An arginine, one helical turn from a phenylalanine and with more arginines nearby, marks the binding site on this target, a bacterial transcriptional activator domain-containing protein from Streptomyces sp. 150FB. The binder is a helical minibinder of 93 residues. All structures and binding outcomes here come from computer prediction, not measurement.

Target sequence: MAHRAELRLHALESLSRAHREAGHFGRSLDAALLAVAGEPLRESARREAIDTYLAEGNTVEAVRHFVEFRRLLREDLGLPPRPRCAR

Starting binder: NEEEEEEEEELDAWSADMFIRILKEFGKQHKENIGRSAKKQVKQLKKLKKELKGDPDVPEEDLKVVDKFIKVFSKLAKDGNEGLEEVLKEYEQ

Predicted structure:
């Protein structure tokens, strides 16, 4: 009852994986991105999207999503930007 | 402070795990053509960097992450499967 949103996110992730395995990348991405929209900081949902982009050969979009997710996590944790010379 | 250092270490670990996942899936998808496929990715990643550099909301750190991908895919383009194995060994430690 109190975990209805969690069940929906799991279902979307499973649906994304099933469509990806069937080669239906558009439907796979639709499901993954709905899960991402439901909880933007949820790693498993973002991974489904990245996996779908990689499966269809769109590595650039996978990297873009990785960079966006890393930025969102850093902002949510309240971490300061890293100094350039500290790299 | 100690709490911020701990959170940065967790973020770095998550970044490394996802970075490795992207490389492994790329290698799986292109195992017979890693060198040529990586060369195409270098070109596309340079275009992505140029796009992000023009976006005022994108911090410099994001551009450096893309540069890391460019460096790695350039090594894959040069060394093929052996390059991928070497990178994965280095980053999985």
């Amino acid at each position: 009852m109190a975990h209805r949103a969690e069940l929906r996110l799991h279902a979307l992730e499973s649906l994304s994986r099933a469509h990806r395995e069937a080669g239906h990348f558009g439907r796979s991405l639709d499901a993954a991105l709905l899960a991402v929209a439901g909880e933007p900081l949820r790693e498993s949902a973002r991974r489904e999207a990245i996996d779908t982009y990689l499966a269809e050969g769109n590595t650039v979009e996978a990297v873009r999503h990785f960079v966006e997710f890393r930025r969102l996590l850093r902002e949510d944790l309240g971490l300061p930007p890293r100094p350039r010379c500290a790299r | 402070n100690e709490e911020e250092e701990e959170e940065e270490e967790e973020l770095d670990a998550w970044s490394a795990d996802m970075f490795i996942r992207i490389l492994k899936e790329f290698g799986k998808q292109h195992k017979e053509n890693i060198g040529r496929s990586a060369k195409k990715q270098v070109k596309q990643l340079k275009k992505l960097k140029k796009e992000l550099k023009g976006d005022p909301d994108v911090p410099e750190e994001d551009l450096k992450v893309v540069d890391k991908f460019i460096k790695v895919f350039s090594k894959l383009a040069k060394d093929g499967n052996e390059g991928l194995e070497e990178v994965l060994k280095e980053y999985e430690q």

Every change is made in the binder. Each variant is built on and compared with the baseline, the best design so far, and is carried forward only where stated.

In which direction does p.Arg21Tyr + p.Glu61Gln push predicted binding? Downward. On binder helix 1, tyrosine removes a like-charge pairing with target Arg47 but trades a salt bridge to target Asp51 for a hydrogen bond. On helix 3, glutamine gives up salt bridges to target Arg70 and Arg74 and only grazes them. Lost charge pairing is a plausible cause, though neither change is tested alone.

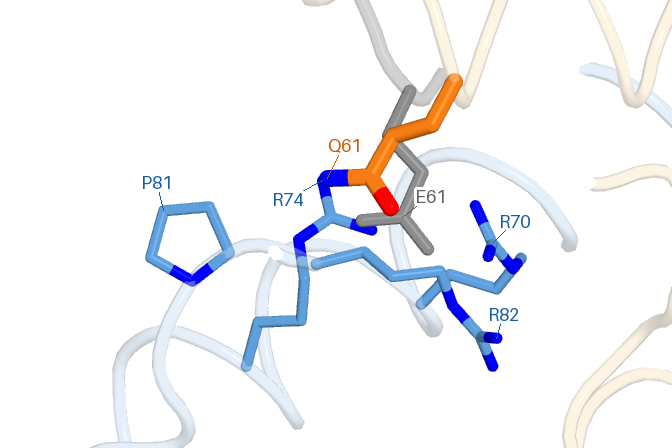
The p.Glu61Gln change near target Arg70, Arg74 and Arg82, with the old side chain gray, the new one orange and target residues blue. Only one of the repeated predictions is pictured each time, with dashes for its possible hydrogen bonds; the discussion ignores those that don't recur across predictions.

Is p.Leu48Ile predicted to bind at least as well as the baseline? No, it falls short. Both side chains, on binder helix 2, rest against target Val60 and Arg64, so their contacts do not explain the drop. Isoleucine branches closer to the backbone and may suit this helical position less well.

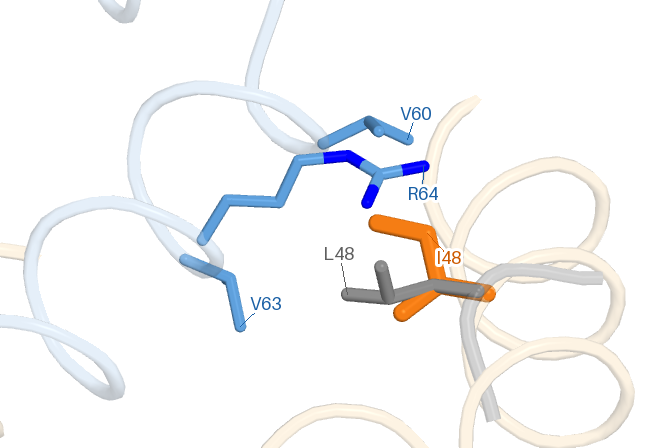
The p.Leu48Ile change beside target Val60, Val63 and Arg64.

Does p.Val65Gln leave predicted binding intact? Yes, and improves it, so this variant becomes the baseline. Valine on binder helix 3 touches target Phe66, Val67 and Arg70, while glutamine keeps only Arg70. Elsewhere, binder Gln29 gains a hydrogen bond to the backbone of target Leu54, and binder Glu61 loses its bridge to target Arg74. The contacts offer no clear explanation, but a polar side chain may be a better neighbor for the charged arginine.

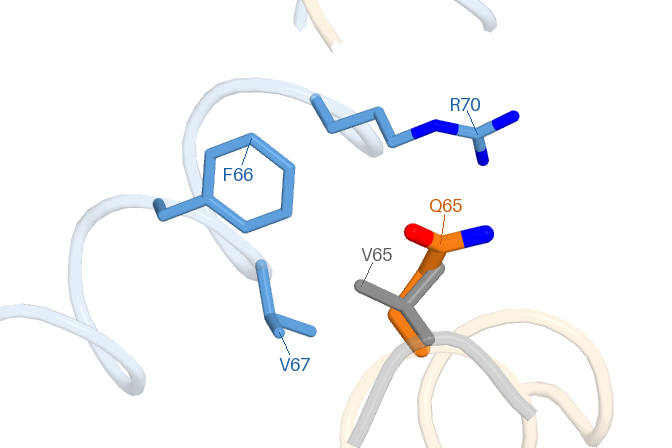
The p.Val65Gln change beside target Phe66, Val67 and Arg70.

Does p.Asp12Phe + p.Asp62Leu retain less predicted affinity than the baseline? Yes, it retains less. Asp12, on binder helix 1, pairs with target Arg70 and Arg82, whereas phenylalanine finds no lasting partner. Leucine at 62, on helix 3, still touches target Val67 and Arg71 but cannot form the salt bridge to the latter. Removing two acids from such a basic surface probably accounts for the loss.

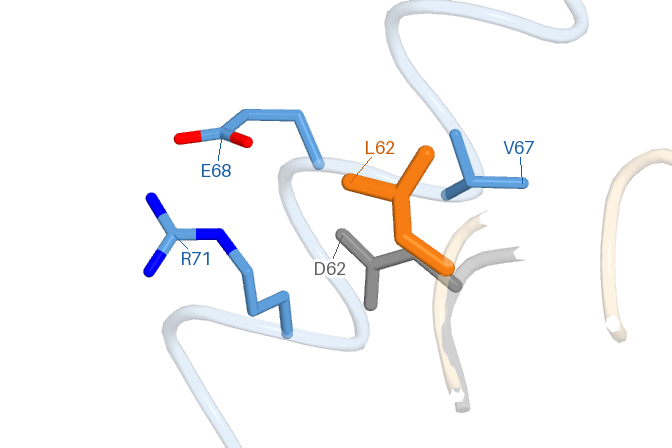
The p.Asp62Leu change beside target Val67, Glu68 and Arg71.

Is p.Asp62Met + p.Gln65Asp predicted to enhance affinity, reduce it or be neutral? It is about neutral. Methionine lies along target Val67, Glu68 and Arg71, without the old salt bridge to Arg71. Aspartate at binder position 65 adds a bridge to target Arg70, so one change may offset the other.

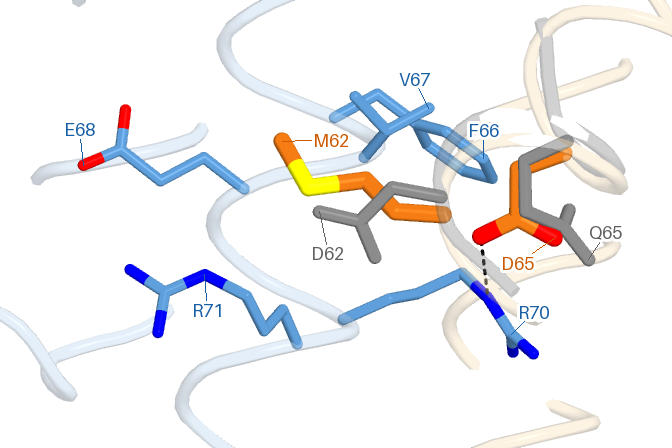
The p.Asp62Met and p.Gln65Asp changes near target Val67, Glu68, Arg70 and Arg71.

Does p.Ile22Glu cost anything in predicted binding? Yes, a great deal. Isoleucine on binder helix 1 nestles against target Leu54 and Phe66. Glutamate keeps Leu54 and reaches target Ile50, but loses Phe66. It likely pays heavily for placing a charge among nonpolar side chains with nothing to neutralize it.

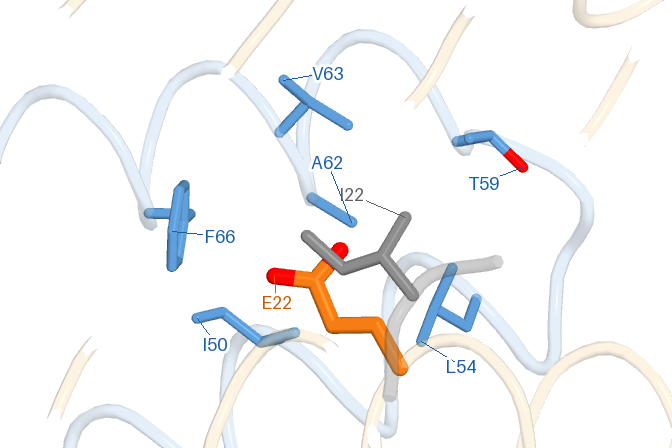
The p.Ile22Glu change among target Ile50, Leu54 and Phe66.

Which way does p.Phe26Arg + p.Glu51Lys move predicted binding? Sharply downward. Position 26, on binder helix 1, only brushes target Thr59 with either side chain. On helix 2, lysine abandons the salt bridge that Glu51 makes with target Arg64. That charge reversal may be responsible, or the phenylalanine may support the binder's own fold; this pair cannot separate the two.

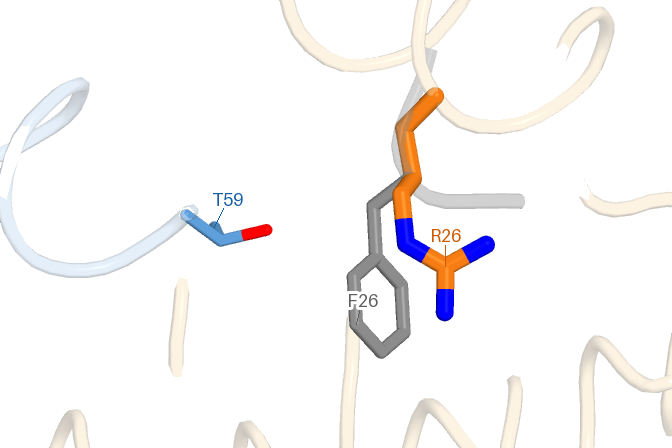
The p.Phe26Arg change near target Thr59.

With the baseline's predicted binding as the bar, does p.Glu7Lys + p.Gln41Ile clear it? It roughly matches it. Near the start of binder helix 1, lysine keeps the contact with target Leu77, adds a hydrogen bond to its backbone and reaches target Leu79. On helix 2, isoleucine meets target Thr59 as glutamine does. The extra contacts bring no evident benefit.

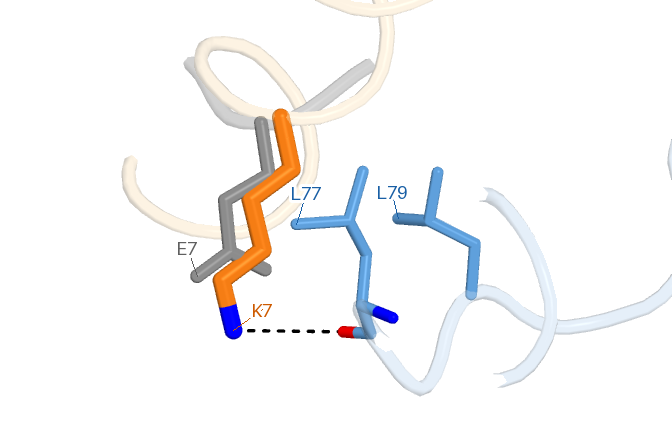
The p.Glu7Lys change beside target Leu77 and Leu79.

Does predicted binding survive p.Glu7Ser? Yes, essentially untouched. Serine still meets target Leu77 and also touches Leu79. With acidic, basic and small side chains all accommodated, this binder position facing a target loop appears permissive.

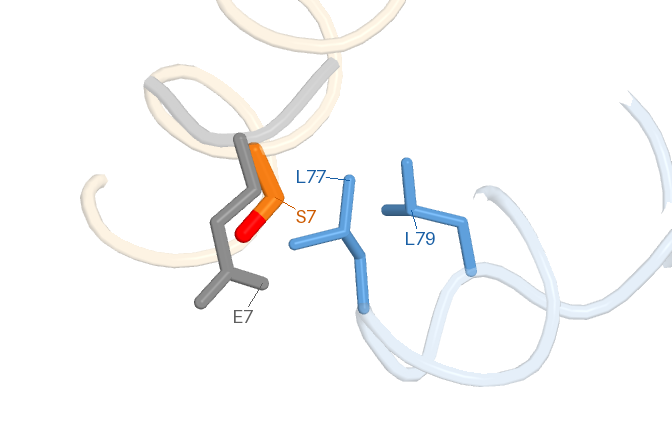
The p.Glu7Ser change beside target Leu77 and Leu79.

Is p.Gln65Glu expected to hold less affinity than the baseline? No, about the same. Glutamate stays against target Arg70 and adds a salt bridge to it, while binder Glu61 regains its bridge to target Arg74. Since the charge earns nothing over glutamine, polarity seems sufficient here.

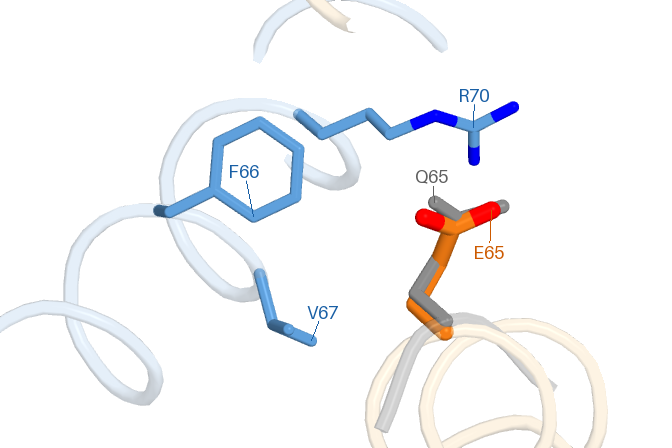
The p.Gln65Glu change beside target Phe66, Val67 and Arg70.

How should the predicted effect of p.Asp62Glu + p.Phe69Met be classed: enhancing, reducing or neutral? Roughly neutral. The longer acid moves its salt bridge from target Arg71 to Arg70. Methionine, further along binder helix 3, covers target Val63 and Phe66 as phenylalanine does. Both changes preserve the general chemistry, which may be why little shifts.

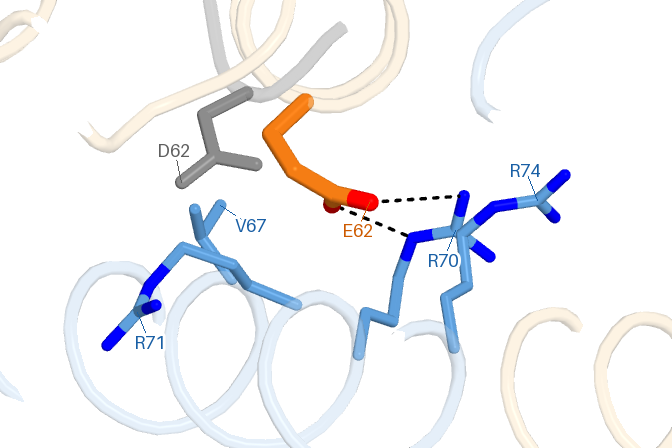
The p.Asp62Glu change near target Val67, Arg70 and Arg71.

Is there a predicted binding cost to p.Leu45Tyr + p.Glu61Leu? Yes, a large one. Leucine 45, on binder helix 2, spans target Val60 and Val63, but the bulkier tyrosine keeps only Val63. Leucine at 61 forfeits the salt bridge to target Arg70 and simply touches Arg74. Both poorer fit and lost charge could contribute, and this is the second variant to suffer when binder Glu61 is replaced.

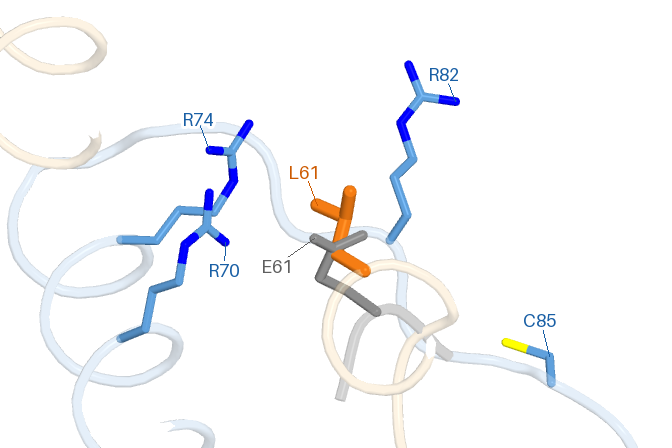
The p.Glu61Leu change near target Arg70, Arg74 and Arg82.

Where does p.Phe73Thr send predicted binding? Downward. The ring on binder helix 3 leans on target Thr59, while the smaller threonine makes no consistent contact with the target. Bulk seems necessary to reach across, and it may also steady the binder's helices.

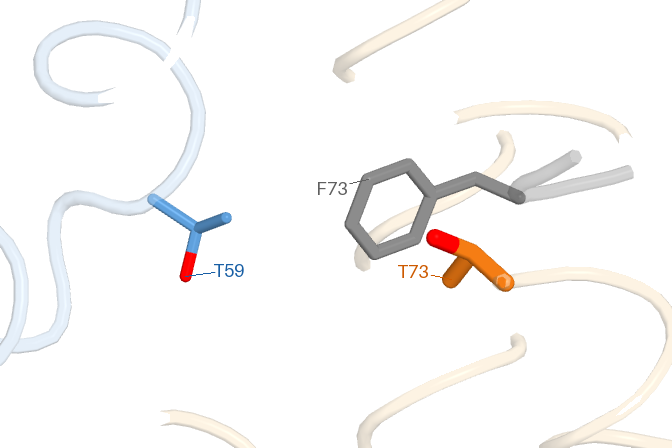
The p.Phe73Thr change near target Thr59.

Does p.Glu8Lys + p.Phe69Met measure up to the baseline in predicted binding? No, it falls short. Lysine on binder helix 1 keeps touching target Leu79 but loses glutamate's salt bridges to target Arg74 and Arg82. Methionine this time holds target Val63 without Phe66. Its tolerance in an earlier pairing casts suspicion on the charge reversal, without proving it.

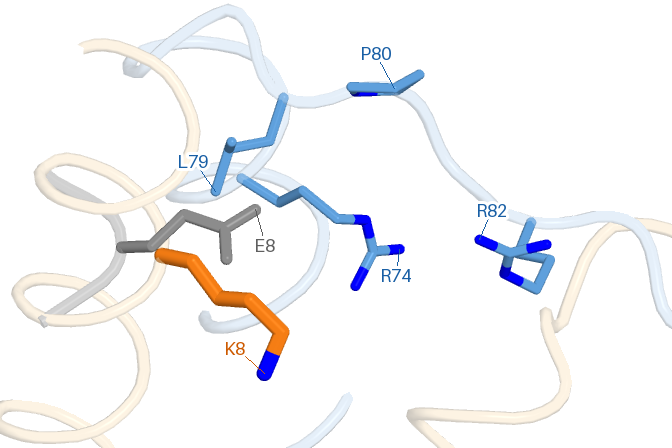
The p.Glu8Lys change near target Arg74, Leu79 and Arg82.

Is predicted binding preserved with p.Glu60Asp? Yes, it is much the same. Glutamate at the start of binder helix 3 has no stable target partner, while aspartate pairs with target Arg84. A salt bridge at the rim, probably exposed to water, appears to add little.

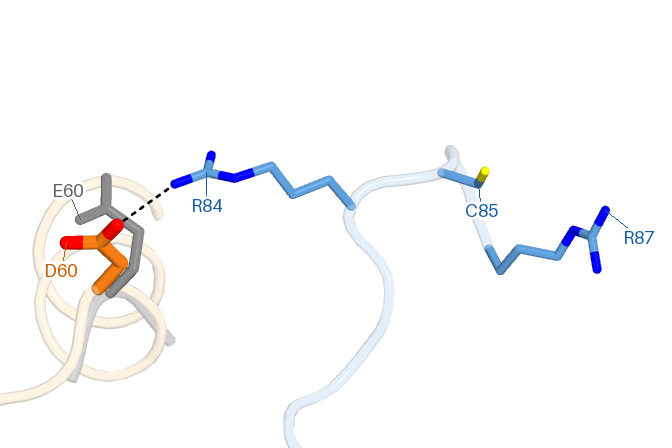
The p.Glu60Asp change near target Arg84, Cys85 and Arg87.

Does p.Gln29Lys + p.Asp62Glu retain less predicted affinity than the baseline? No, it holds more and becomes the new baseline. Lysine on binder helix 1 shifts the backbone hydrogen bond from target Leu54 to Ala55 and extends to target Gly57. Glutamate again pairs with target Arg70 instead of Arg71, and binder Gln65 now touches target Phe66. The lysine may suit the exposed carbonyls at the end of a target helix, but neither change is isolated, so the gain belongs to the pair.

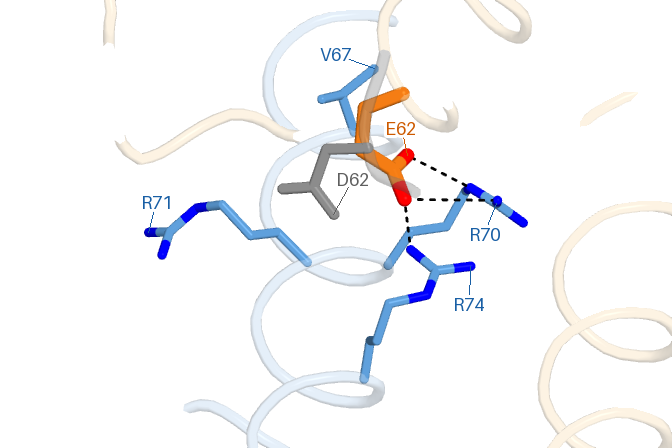
The p.Asp62Glu change beside target Val67, Arg70, Arg71 and Arg74.

Is the predicted effect of p.Glu6Asp + p.Lys29Asp enhancing, reducing or neutral? Reducing. Position 6, early in binder helix 1, has no persistent target contact either way. Aspartate at 29 loses the hydrogen bond to the backbone of target Ala55 and only skims Leu54 and Ala55. It is the likelier cause, being short and unable to donate that bond.

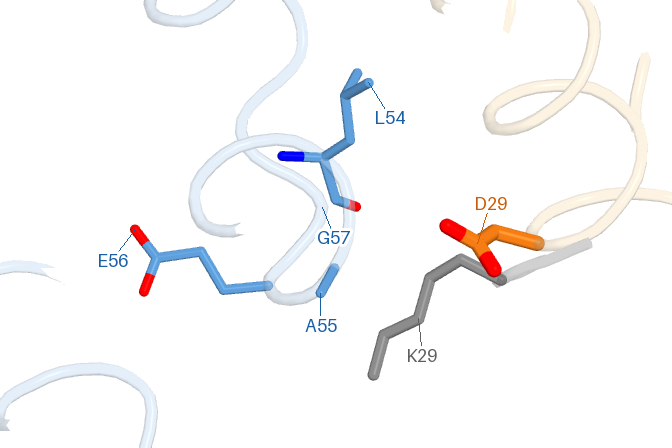
The p.Lys29Asp change near target Leu54, Ala55 and Gly57.

The best design overall carries p.Gln29Lys + p.Asp62Glu + p.Val65Gln. It is predicted to bind far better than the starting binder, with a confidently modelled interface.

Final binder: NEEEEEEEEELDAWSADMFIRILKEFGKKHKENIGRSAKKQVKQLKKLKKELKGDPDVPEEELKQVDKFIKVFSKLAKDGNEGLEEVLKEYEQ

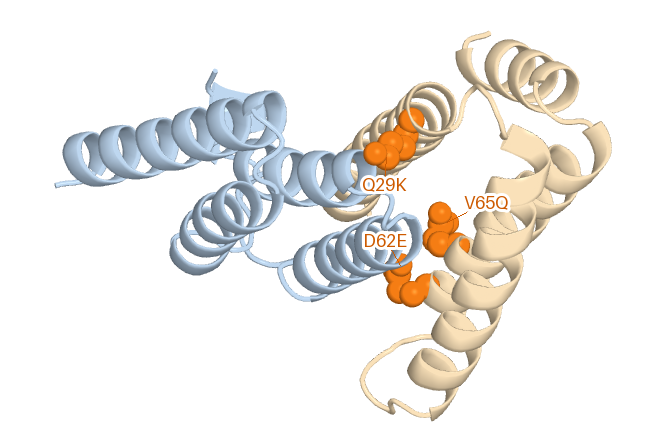
The final complex, with the target pale blue, the binder pale orange and side chains that differ from the start as orange spheres.

The predictions favor a binder that covers the target's nonpolar patch around Leu54, Val60, Val63 and Phe66 with well-fitting hydrophobic side chains. That means keeping binder Ile22 and Leu48, along with the bulk of Phe73 at target Thr59. Evidence for Leu45 and Phe26 comes only from paired changes.

Around target Arg64, Arg70, Arg74 and Arg82, they favor keeping acids at binder positions 8, 12, 51 and 61, again judging from paired changes. Position 65 does well with glutamine or glutamate, and the preferred design combines glutamate at 62 with lysine at 29, which donates a hydrogen bond to the target backbone. Binder positions 7 and 60 allow some latitude.

The predictions argue against putting charge into the nonpolar patch, stripping or reversing several of the acids facing the arginines, and assuming that a similar hydrophobic side chain will fit equally well. An extra salt bridge does not by itself promise better predicted binding.